Mutations in an antibody Fv modelled against a glutaredoxin domain-containing protein

The starting design is an antibody Fv that sits against the C-terminal helix of a glutaredoxin domain-containing protein and reaches the edge of a neighbouring strand. All structures and binding effects described here are computational estimates that experiments have yet to confirm.

Target: MPPFLKPNCENKMEFYMVYGITDCPACLRACALLMENEKEYVFVETDFSSTYRKQLKEQFKWNTFPIIVIIKEGGEEVIGGYTDLEYVIKKESIAPT

Starting design: VH: EVQLEQSGAELMKPGASVKISCKATGYSLNDYFTEWIKQRPGHSLEWIGEIYAGDGFVYYNEKVKGKVTFTADASSNTAYMQLSSLTSEDSAVYYCARTNPRDNYWGQGTTLTVSS VL: DIELTQSPATLSVTPGDSVSLSCRASQSVSSYLHWYQQKSHESPRLLIKYATSLESGIPSRFSGSGSGTDFTLSINSVETEDFGVYFCQQTVQPLRTFGGGTKLDIK

This is the structural model for those sequences.
Amino acid sequence: MPPFLKPNCENKMEFYMVYGITDCPACLRACALLMENEKEYVFVETDFSSTYRKQLKEQFKWNTFPIIVIIKEGGEEVIGGYTDLEYVIKKESIAPT
Amino acid sequence: EVQLEQSGAELMKPGASVKISCKATGYSLNDYFTEWIKQRPGHSLEWIGEIYAGDGFVYYNEKVKGKVTFTADASSNTAYMQLSSLTSEDSAVYYCARTNPRDNYWGQGTTLTVSS
Amino acid sequence: DIELTQSPATLSVTPGDSVSLSCRASQSVSSYLHWYQQKSHESPRLLIKYATSLESGIPSRFSGSGSGTDFTLSINSVETEDFGVYFCQQTVQPLRTFGGGTKLDIK
């Protein structure tokens, strides 16, 4: 529902960006974890541009792949790598609110 | 009332290992993450990581991976942090905590001194 | 890692003065910025959570402001019990980090 159509009070649009490379087990595990938890995500294959990979690391202040970012209504937040995503998902699974 | 009681001060030699305990009262460790924080004299606080005692899930600060191991004992409601291959850089006060900013419970701290 | 830079490193004041302590993040932490006080030989004490929310039991002379990268802790009319070190902490990422601290000393 577009925002200008007066959606319900809980318009919580969010999805994940997984910036990764080919033959990256952690990248695959990150996508699998997101799918298992029914999270929407986009995987960005960055193999063919070393310049873009350098820009991503600089932009997100993260030096390894995958680089995982959550896109929210209030902007983007860097999660980190697979172990950081695993932690975030874990915290969500035990939070009562 | 929630309390976190830590084990007493430790004096250790380089190369040794030490295990610091954090006993929780007033709640079950199985229901919350227990955090560990390091503070060297005259320095800021360094977040080490946390453990969820309910299933043993751990998250470590990458800087301390291989140095630190978290465990917990549900029957004694106690969390543990083991430091291995001690060096003088490990001399600090170590705190356990349950914060998740909504909570504000800290142990009293355990002083570790590593000297030759 | 998200670096938090606190300034000044030390601030000397007389009781009754009002002060502002700065915390600047190396990247946006949104409002996930918290303030702690630590007195000698004590554990840290939470003062402000989520940049602006006063923790229960903390005197109203403490207040927080800011979002994104620039944050301020204000103490209106410092009391003798307020001397100690103040730390900011971010929790926007799984890896929590603290600022280097501002020491509030009696002049």

Numbering is sequential along each chain. Binder residues carry the label VH or VL, and unlabelled residues belong to the target. VH F33, Y52, F57 and Y59 spread their aromatic rings along the helix between D84 and I94. Two acidic residues meet its lysines, VH E50 pairing with K91 and VH D55 with K90. Y87 lies at the centre, hydrogen bonded to VH E50 and VL R96 and flanked by VL P94. At the strand, VL V92 rests against E77 and VL Q93 hydrogen bonds to the backbone of V78. This design is the first baseline, and each variant is compared with the baseline current at the time.

Design 1. VH F33D + VL V92A is predicted to destabilize the complex severely. In the baseline, VH F33 in CDR-H1 lies against Y87, K90, K91 and I94, while VL V92 in CDR-L3 touches E77. The variant cannot be placed reliably on the target. Aspartate could in principle pair with a lysine, but it lacks the broad nonpolar face that covers the helix, and alanine also offers less surface than valine. Either mutation, or both, could be responsible.

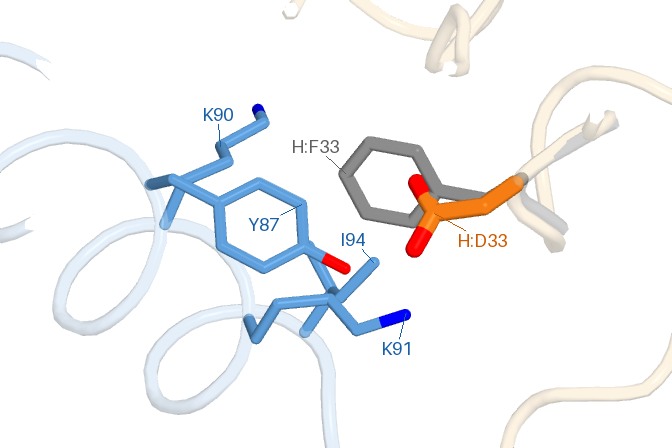
VH F33D near target Y87, K90, K91 and I94, with the variant laid onto the earlier pose, the old side chain in gray, the new one in orange and target residues in blue. Dashes in these pictures mark polar contacts in a single prediction; the text counts only contacts that most of the models share.

Design 2. With VH F57N, predicted affinity is much lower. The phenylalanine in CDR-H2 covers E86, Y87 and K90, and with asparagine there the model finds no dependable binding mode. Glutamate and lysine have hydrocarbon stems beneath their charged tips, and a small polar amide is probably a poor substitute for a ring lying across them.

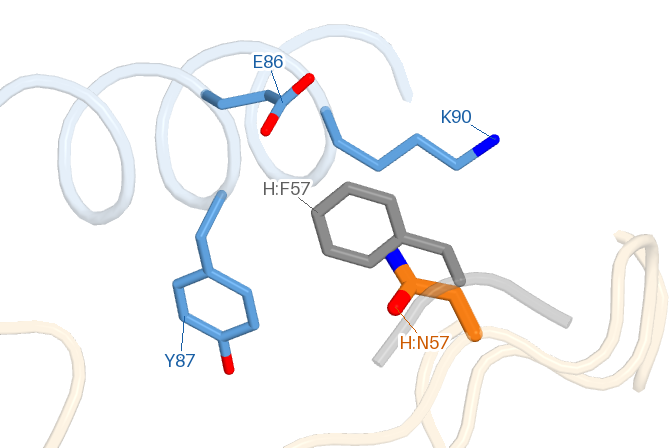
VH F57N beside target E86, Y87 and K90.

Design 3. VH Y59F gives a far lower predicted affinity. This CDR-H2 tyrosine contacts D84 and Y87 and forms a hydrogen bond to D84. Phenylalanine keeps the ring and removes only the hydroxyl, yet the position of the Fv becomes uncertain. The hydrogen bond to the acidic residue therefore appears to be an important anchor.

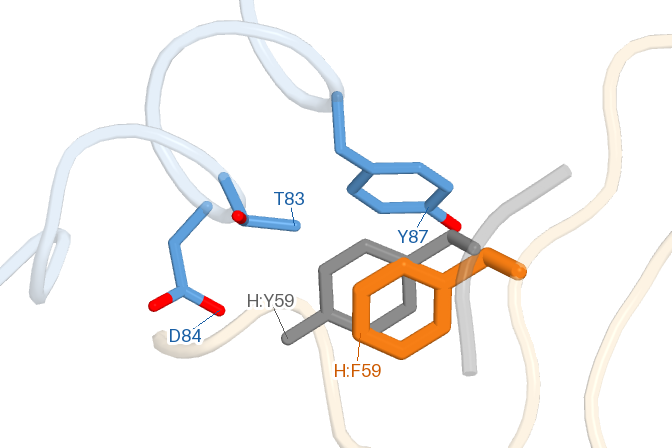
VH Y59F with target T83, D84 and Y87.

Design 4. VH F57W is predicted to destabilize the complex strongly. Tryptophan preserves aromatic character at the CDR-H2 site facing E86, Y87 and K90, but no well-defined complex emerges. Taken with design 2, this suggests that the site depends on the size and shape of phenylalanine, with asparagine supplying too little nonpolar surface and the larger indole fitting poorly.

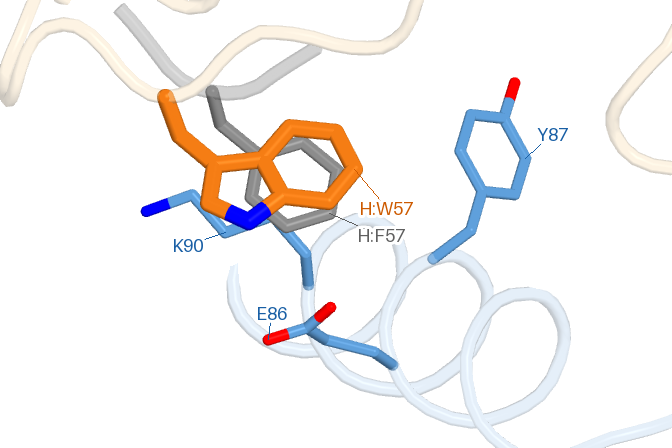
VH F57W next to target E86, Y87 and K90.

Design 5. For VH R102G + VL Y32K, predicted affinity is higher. VL Y32 in CDR-L1 only grazes K72 and E77, whereas the lysine forms a salt bridge with E77, although it also comes near the like charge of K72. In CDR-H3, VH R102 gives up a hydrogen bond to the terminal T97, and the glycine makes no lasting contact. VH Y59 also shifts its packing from D84 to T83. The new ion pair is a plausible source of the gain, but neither mutation is tested alone. Both are carried forward in the new baseline.

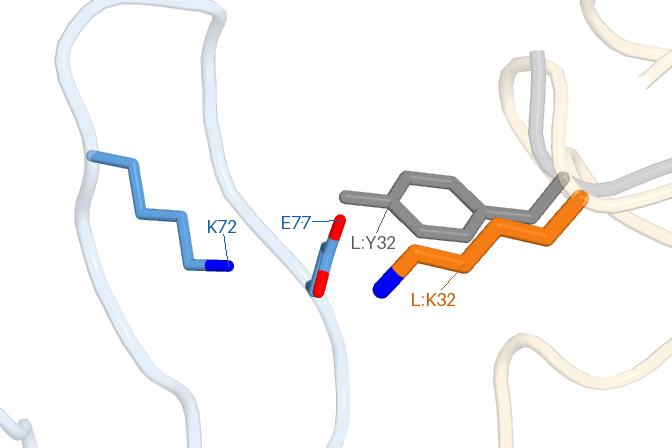
VL Y32K with target K72 and E77.

Design 6. Predicted affinity is far lower with VH D55T. The aspartate in CDR-H2 forms a salt bridge with K90, which the neutral threonine cannot reproduce, and the variant has no trustworthy placement. A negative charge at this position probably helps to hold the loop against the helix.

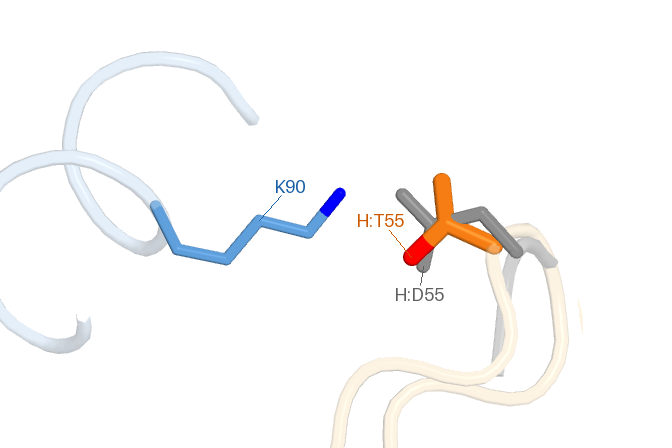
VH D55T near target K90, with the variant superimposed on the earlier pose.

Design 7. VL R96V leaves predicted affinity about the same. The CDR-L3 arginine lies against Y87 and hydrogen bonds to it, but it also brings a positive charge close to K91. Valine has no persistent contact with the target. Elsewhere, VH F33 gains contact with Y87 and VH Y59 with D84, while VL Q27 loses touch with K61. Relief of the charge repulsion may roughly offset the lost interactions. The baseline keeps its arginine.

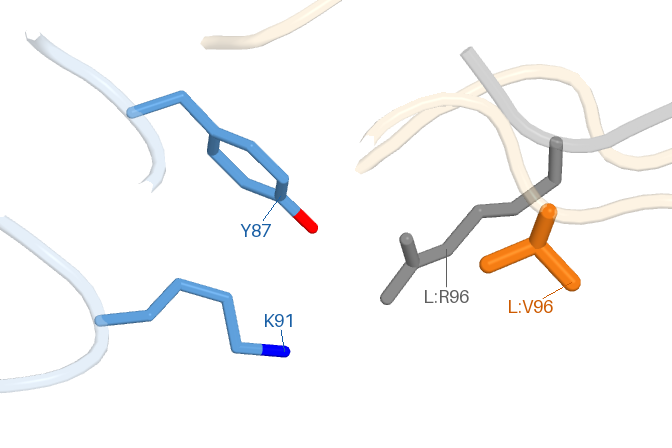
VL R96V alongside target Y87 and K91.

Design 8. VH N100F is predicted to destabilize the complex. The asparagine in CDR-H3 makes only marginal contact with Y87 and K91. Phenylalanine does settle against K91, and VH Y59 moves from T83 back to D84, so the contacts do not readily explain the loss. One possibility is that a bulky ring disturbs the polar surroundings of K91. The mutation is not retained.

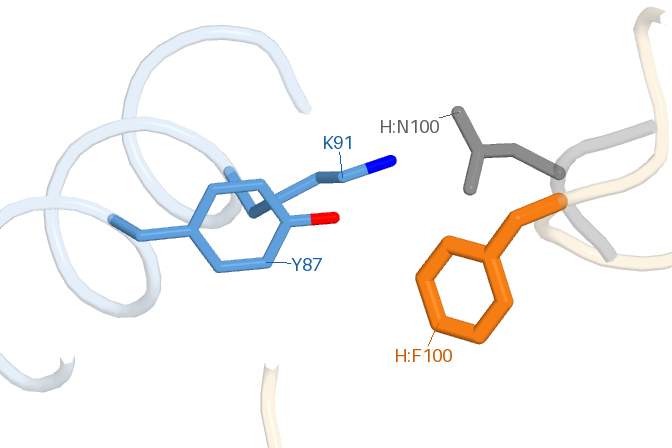
VH N100F with target Y87 and K91.

Design 9. With VH F33Y, predicted affinity is much lower. In the current baseline, this CDR-H1 phenylalanine rests on K90, K91 and I94. Tyrosine adds just a hydroxyl, but the model can no longer settle on a binding orientation. The ring probably occupies a snug, largely nonpolar space with little room for an extra polar group. This single mutation shows that the position is sensitive, although it does not establish the cause of the loss in design 1.

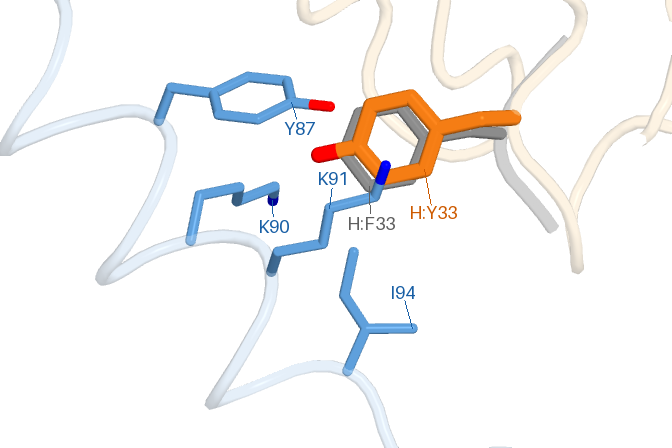
VH F33Y against target Y87, K90, K91 and I94.

Design 10. VH Y59A + VL V92A is predicted to destabilize the complex greatly. Alanine in CDR-H2 removes both the ring that meets T83 and Y87 and the hydroxyl that bonds to D84, while alanine in CDR-L3 shortens the side chain that touches E77. No reliable arrangement is found. Given design 3, loss of the tyrosine could be sufficient. The effect of VL V92A remains unknown, because it appears only in combination with other mutations.

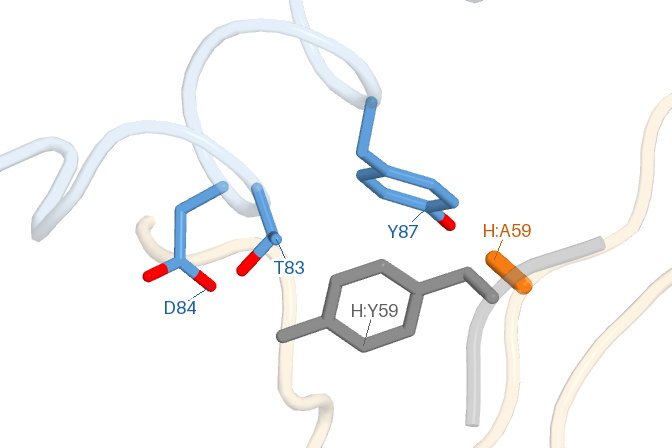
VH Y59A near target T83, D84 and Y87.

Design 11. VL S30R is predicted to stabilize the complex. The serine in CDR-L1 scarcely reaches E77. Arginine forms a salt bridge with that residue, lies along G75 and E77, and hydrogen bonds to the backbone of E73 and G74 in the adjoining turn. VH Y59 also regains its packing against D84. A long cationic side chain seems well suited here, because its guanidinium group can engage both a carboxylate and exposed backbone carbonyls. This design becomes the baseline.

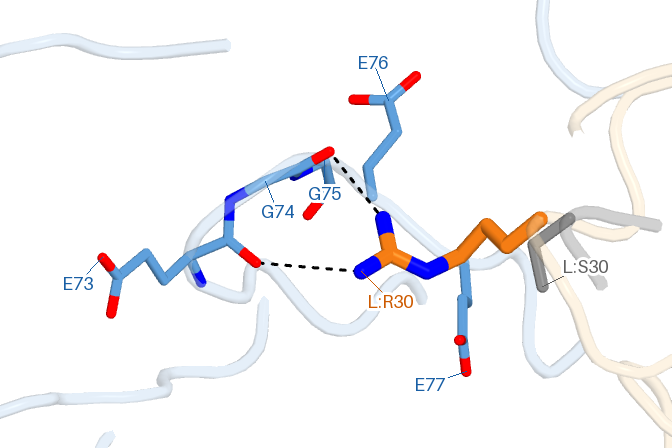
VL S30R with the target segment from E73 to E77.

Design 12. Predicted affinity is lower for VH Y52I. The CDR-H2 tyrosine spans K90 and I94, whereas isoleucine keeps only the contact with I94. The Fv still docks, but the shorter, branched side chain apparently cannot cover the lysine stem as the flat ring does. Tyrosine stays in the baseline.

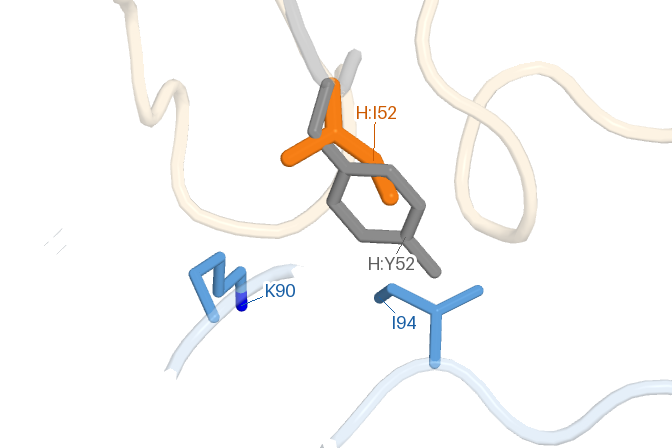
VH Y52I beside target K90 and I94.

Design 13. VL Q93R makes little difference to predicted affinity. Like the original CDR-L3 glutamine, arginine hydrogen bonds to the backbone of V78, and it adds packing against V78 and a hydrogen bond to the backbone of F60. At the same time, VL R96 loses both its hydrogen bond and its packing with Y87. The gains at one site may be cancelled by the losses at the other, and the mutation is not carried forward.

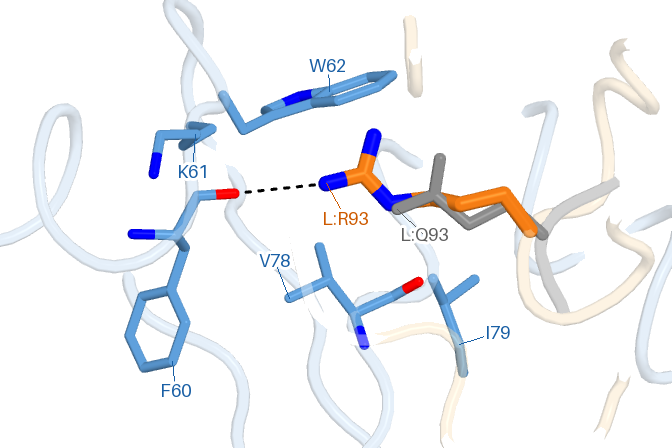
VL Q93R among target F60, K61, W62, V78 and I79.

Design 14. VH D55W gives a much lower predicted affinity. The mutation removes the CDR-H2 salt bridge to K90 and leaves the docking poorly defined. Although aromatic rings lie against K90 from neighbouring positions, one does not replace the carboxylate here. Threonine and tryptophan differ greatly in size and both are strongly disfavored, which points to the missing charge as the likely common cause.

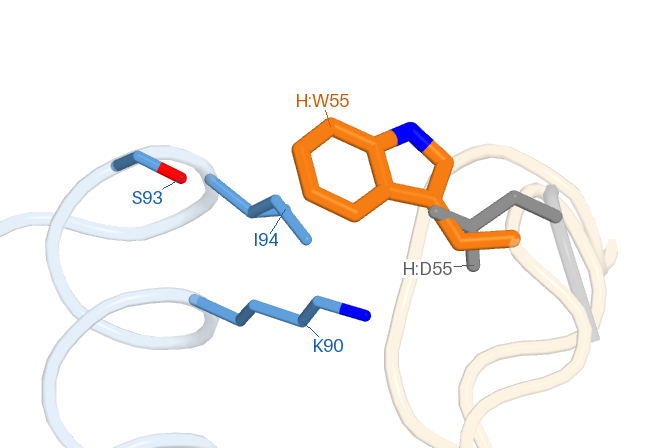
VH D55W near target K90, S93 and I94.

Design 15. With VH V58A, predicted affinity is higher. Neither valine nor alanine at this CDR-H2 position makes sustained contact with the target. The only other changes are losses of packing, by VH F33 on K90 and by VL R96 on Y87, so the contacts do not account for the gain. The residue sits between VH F57 and VH Y59, and a smaller side chain might let that segment settle more favorably. The mutation joins the baseline.

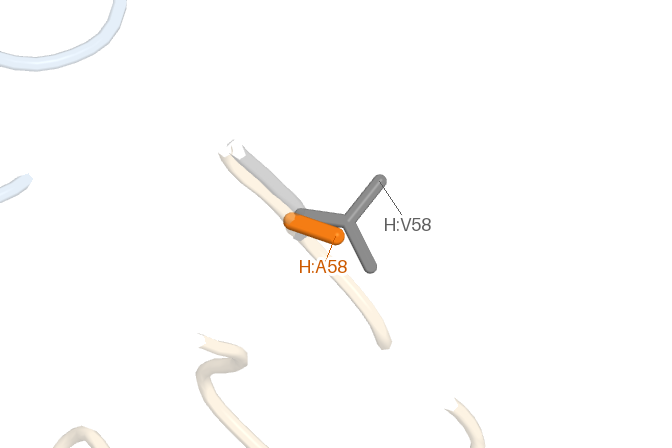
VH V58A, with no target residue close enough to be drawn.

Design 16. VL R30D is predicted to destabilize the complex markedly. Reversing the charge in CDR-L1 removes the salt bridge and packing with E77, along with the backbone hydrogen bonds to E73 and G74, and places one carboxylate near another at E77. VL V92 also loses contact with E77, and VL P94 with I79, consistent with the light chain loosening from the strand. Together with design 11, this supports a preference for a long, positively charged side chain. The arginine is kept.

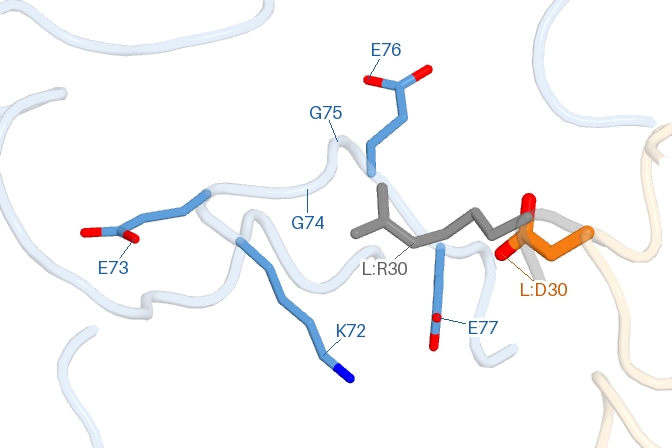
VL R30D facing the target segment from K72 to E77.

Design 17. Predicted affinity is essentially unchanged by VH D31E. Both acidic side chains sit at the rim of the interface in CDR-H1 and only brush I94. A hydrogen bond appears between VH N100 and K91 without a clear net benefit. This peripheral site seems indifferent to one extra methylene group, and the baseline is left as it is.

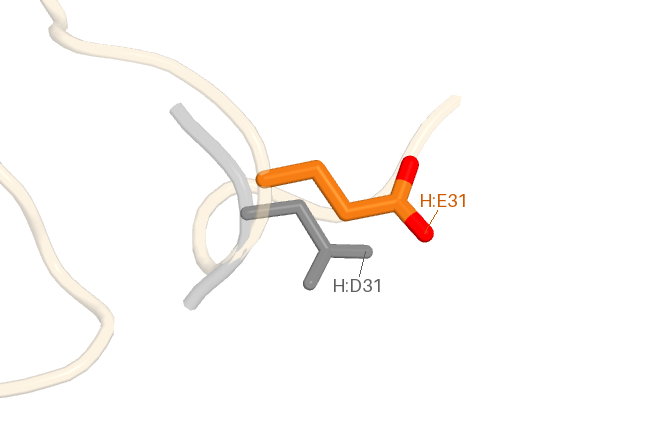
VH D31E, with no target residue near enough to appear.

The best design overall is design 15, which combines VH V58A + VH R102G + VL S30R + VL Y32K. Its predicted affinity is much higher than that of the starting design, and its interface is modelled with confidence.

Final design: VH: EVQLEQSGAELMKPGASVKISCKATGYSLNDYFTEWIKQRPGHSLEWIGEIYAGDGFAYYNEKVKGKVTFTADASSNTAYMQLSSLTSEDSAVYYCARTNPGDNYWGQGTTLTVSS VL: DIELTQSPATLSVTPGDSVSLSCRASQSVRSKLHWYQQKSHESPRLLIKYATSLESGIPSRFSGSGSGTDFTLSINSVETEDFGVYFCQQTVQPLRTFGGGTKLDIK

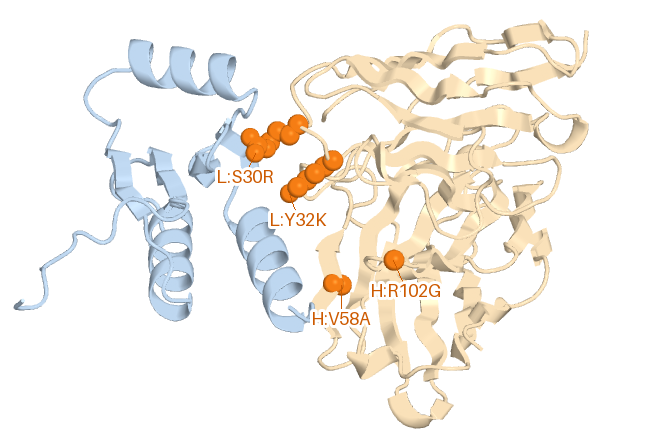
The whole final complex, with the target in pale blue, the binder in pale orange and the side chains that differ from the start as orange spheres.

For this target, the predictions favor a closely fitted aromatic surface along the helix from D84 to I94, supported by specific polar partners. They favor phenylalanine at VH 33 against K91 and I94, phenylalanine at VH 57 across E86, Y87 and K90, and a ring at VH 52 that reaches both K90 and I94. At VH 59 they favor tyrosine, with its hydroxyl available to D84, and at VH 55 an acidic partner for K90. VH E50, which engages Y87 and K91, and VL P94, which contacts I79, D84 and Y87, also belong to the modelled interface, although neither is varied.

At the strand and turn around E77, the predictions favor positive charge, most clearly arginine at VL 30. Lysine at VL 32 fits the same pattern, but it is assessed only together with VH R102G. Alanine is preferred to valine at VH 58, apparently for indirect reasons, while VL 93, VL 96 and VH 31 each tolerate the one substitution tried. The models argue against a negative charge facing E77, loss of the acidic partner of K90, a bulky ring at VH 100, and even conservative changes to the aromatic residues at VH 33, 57 and 59.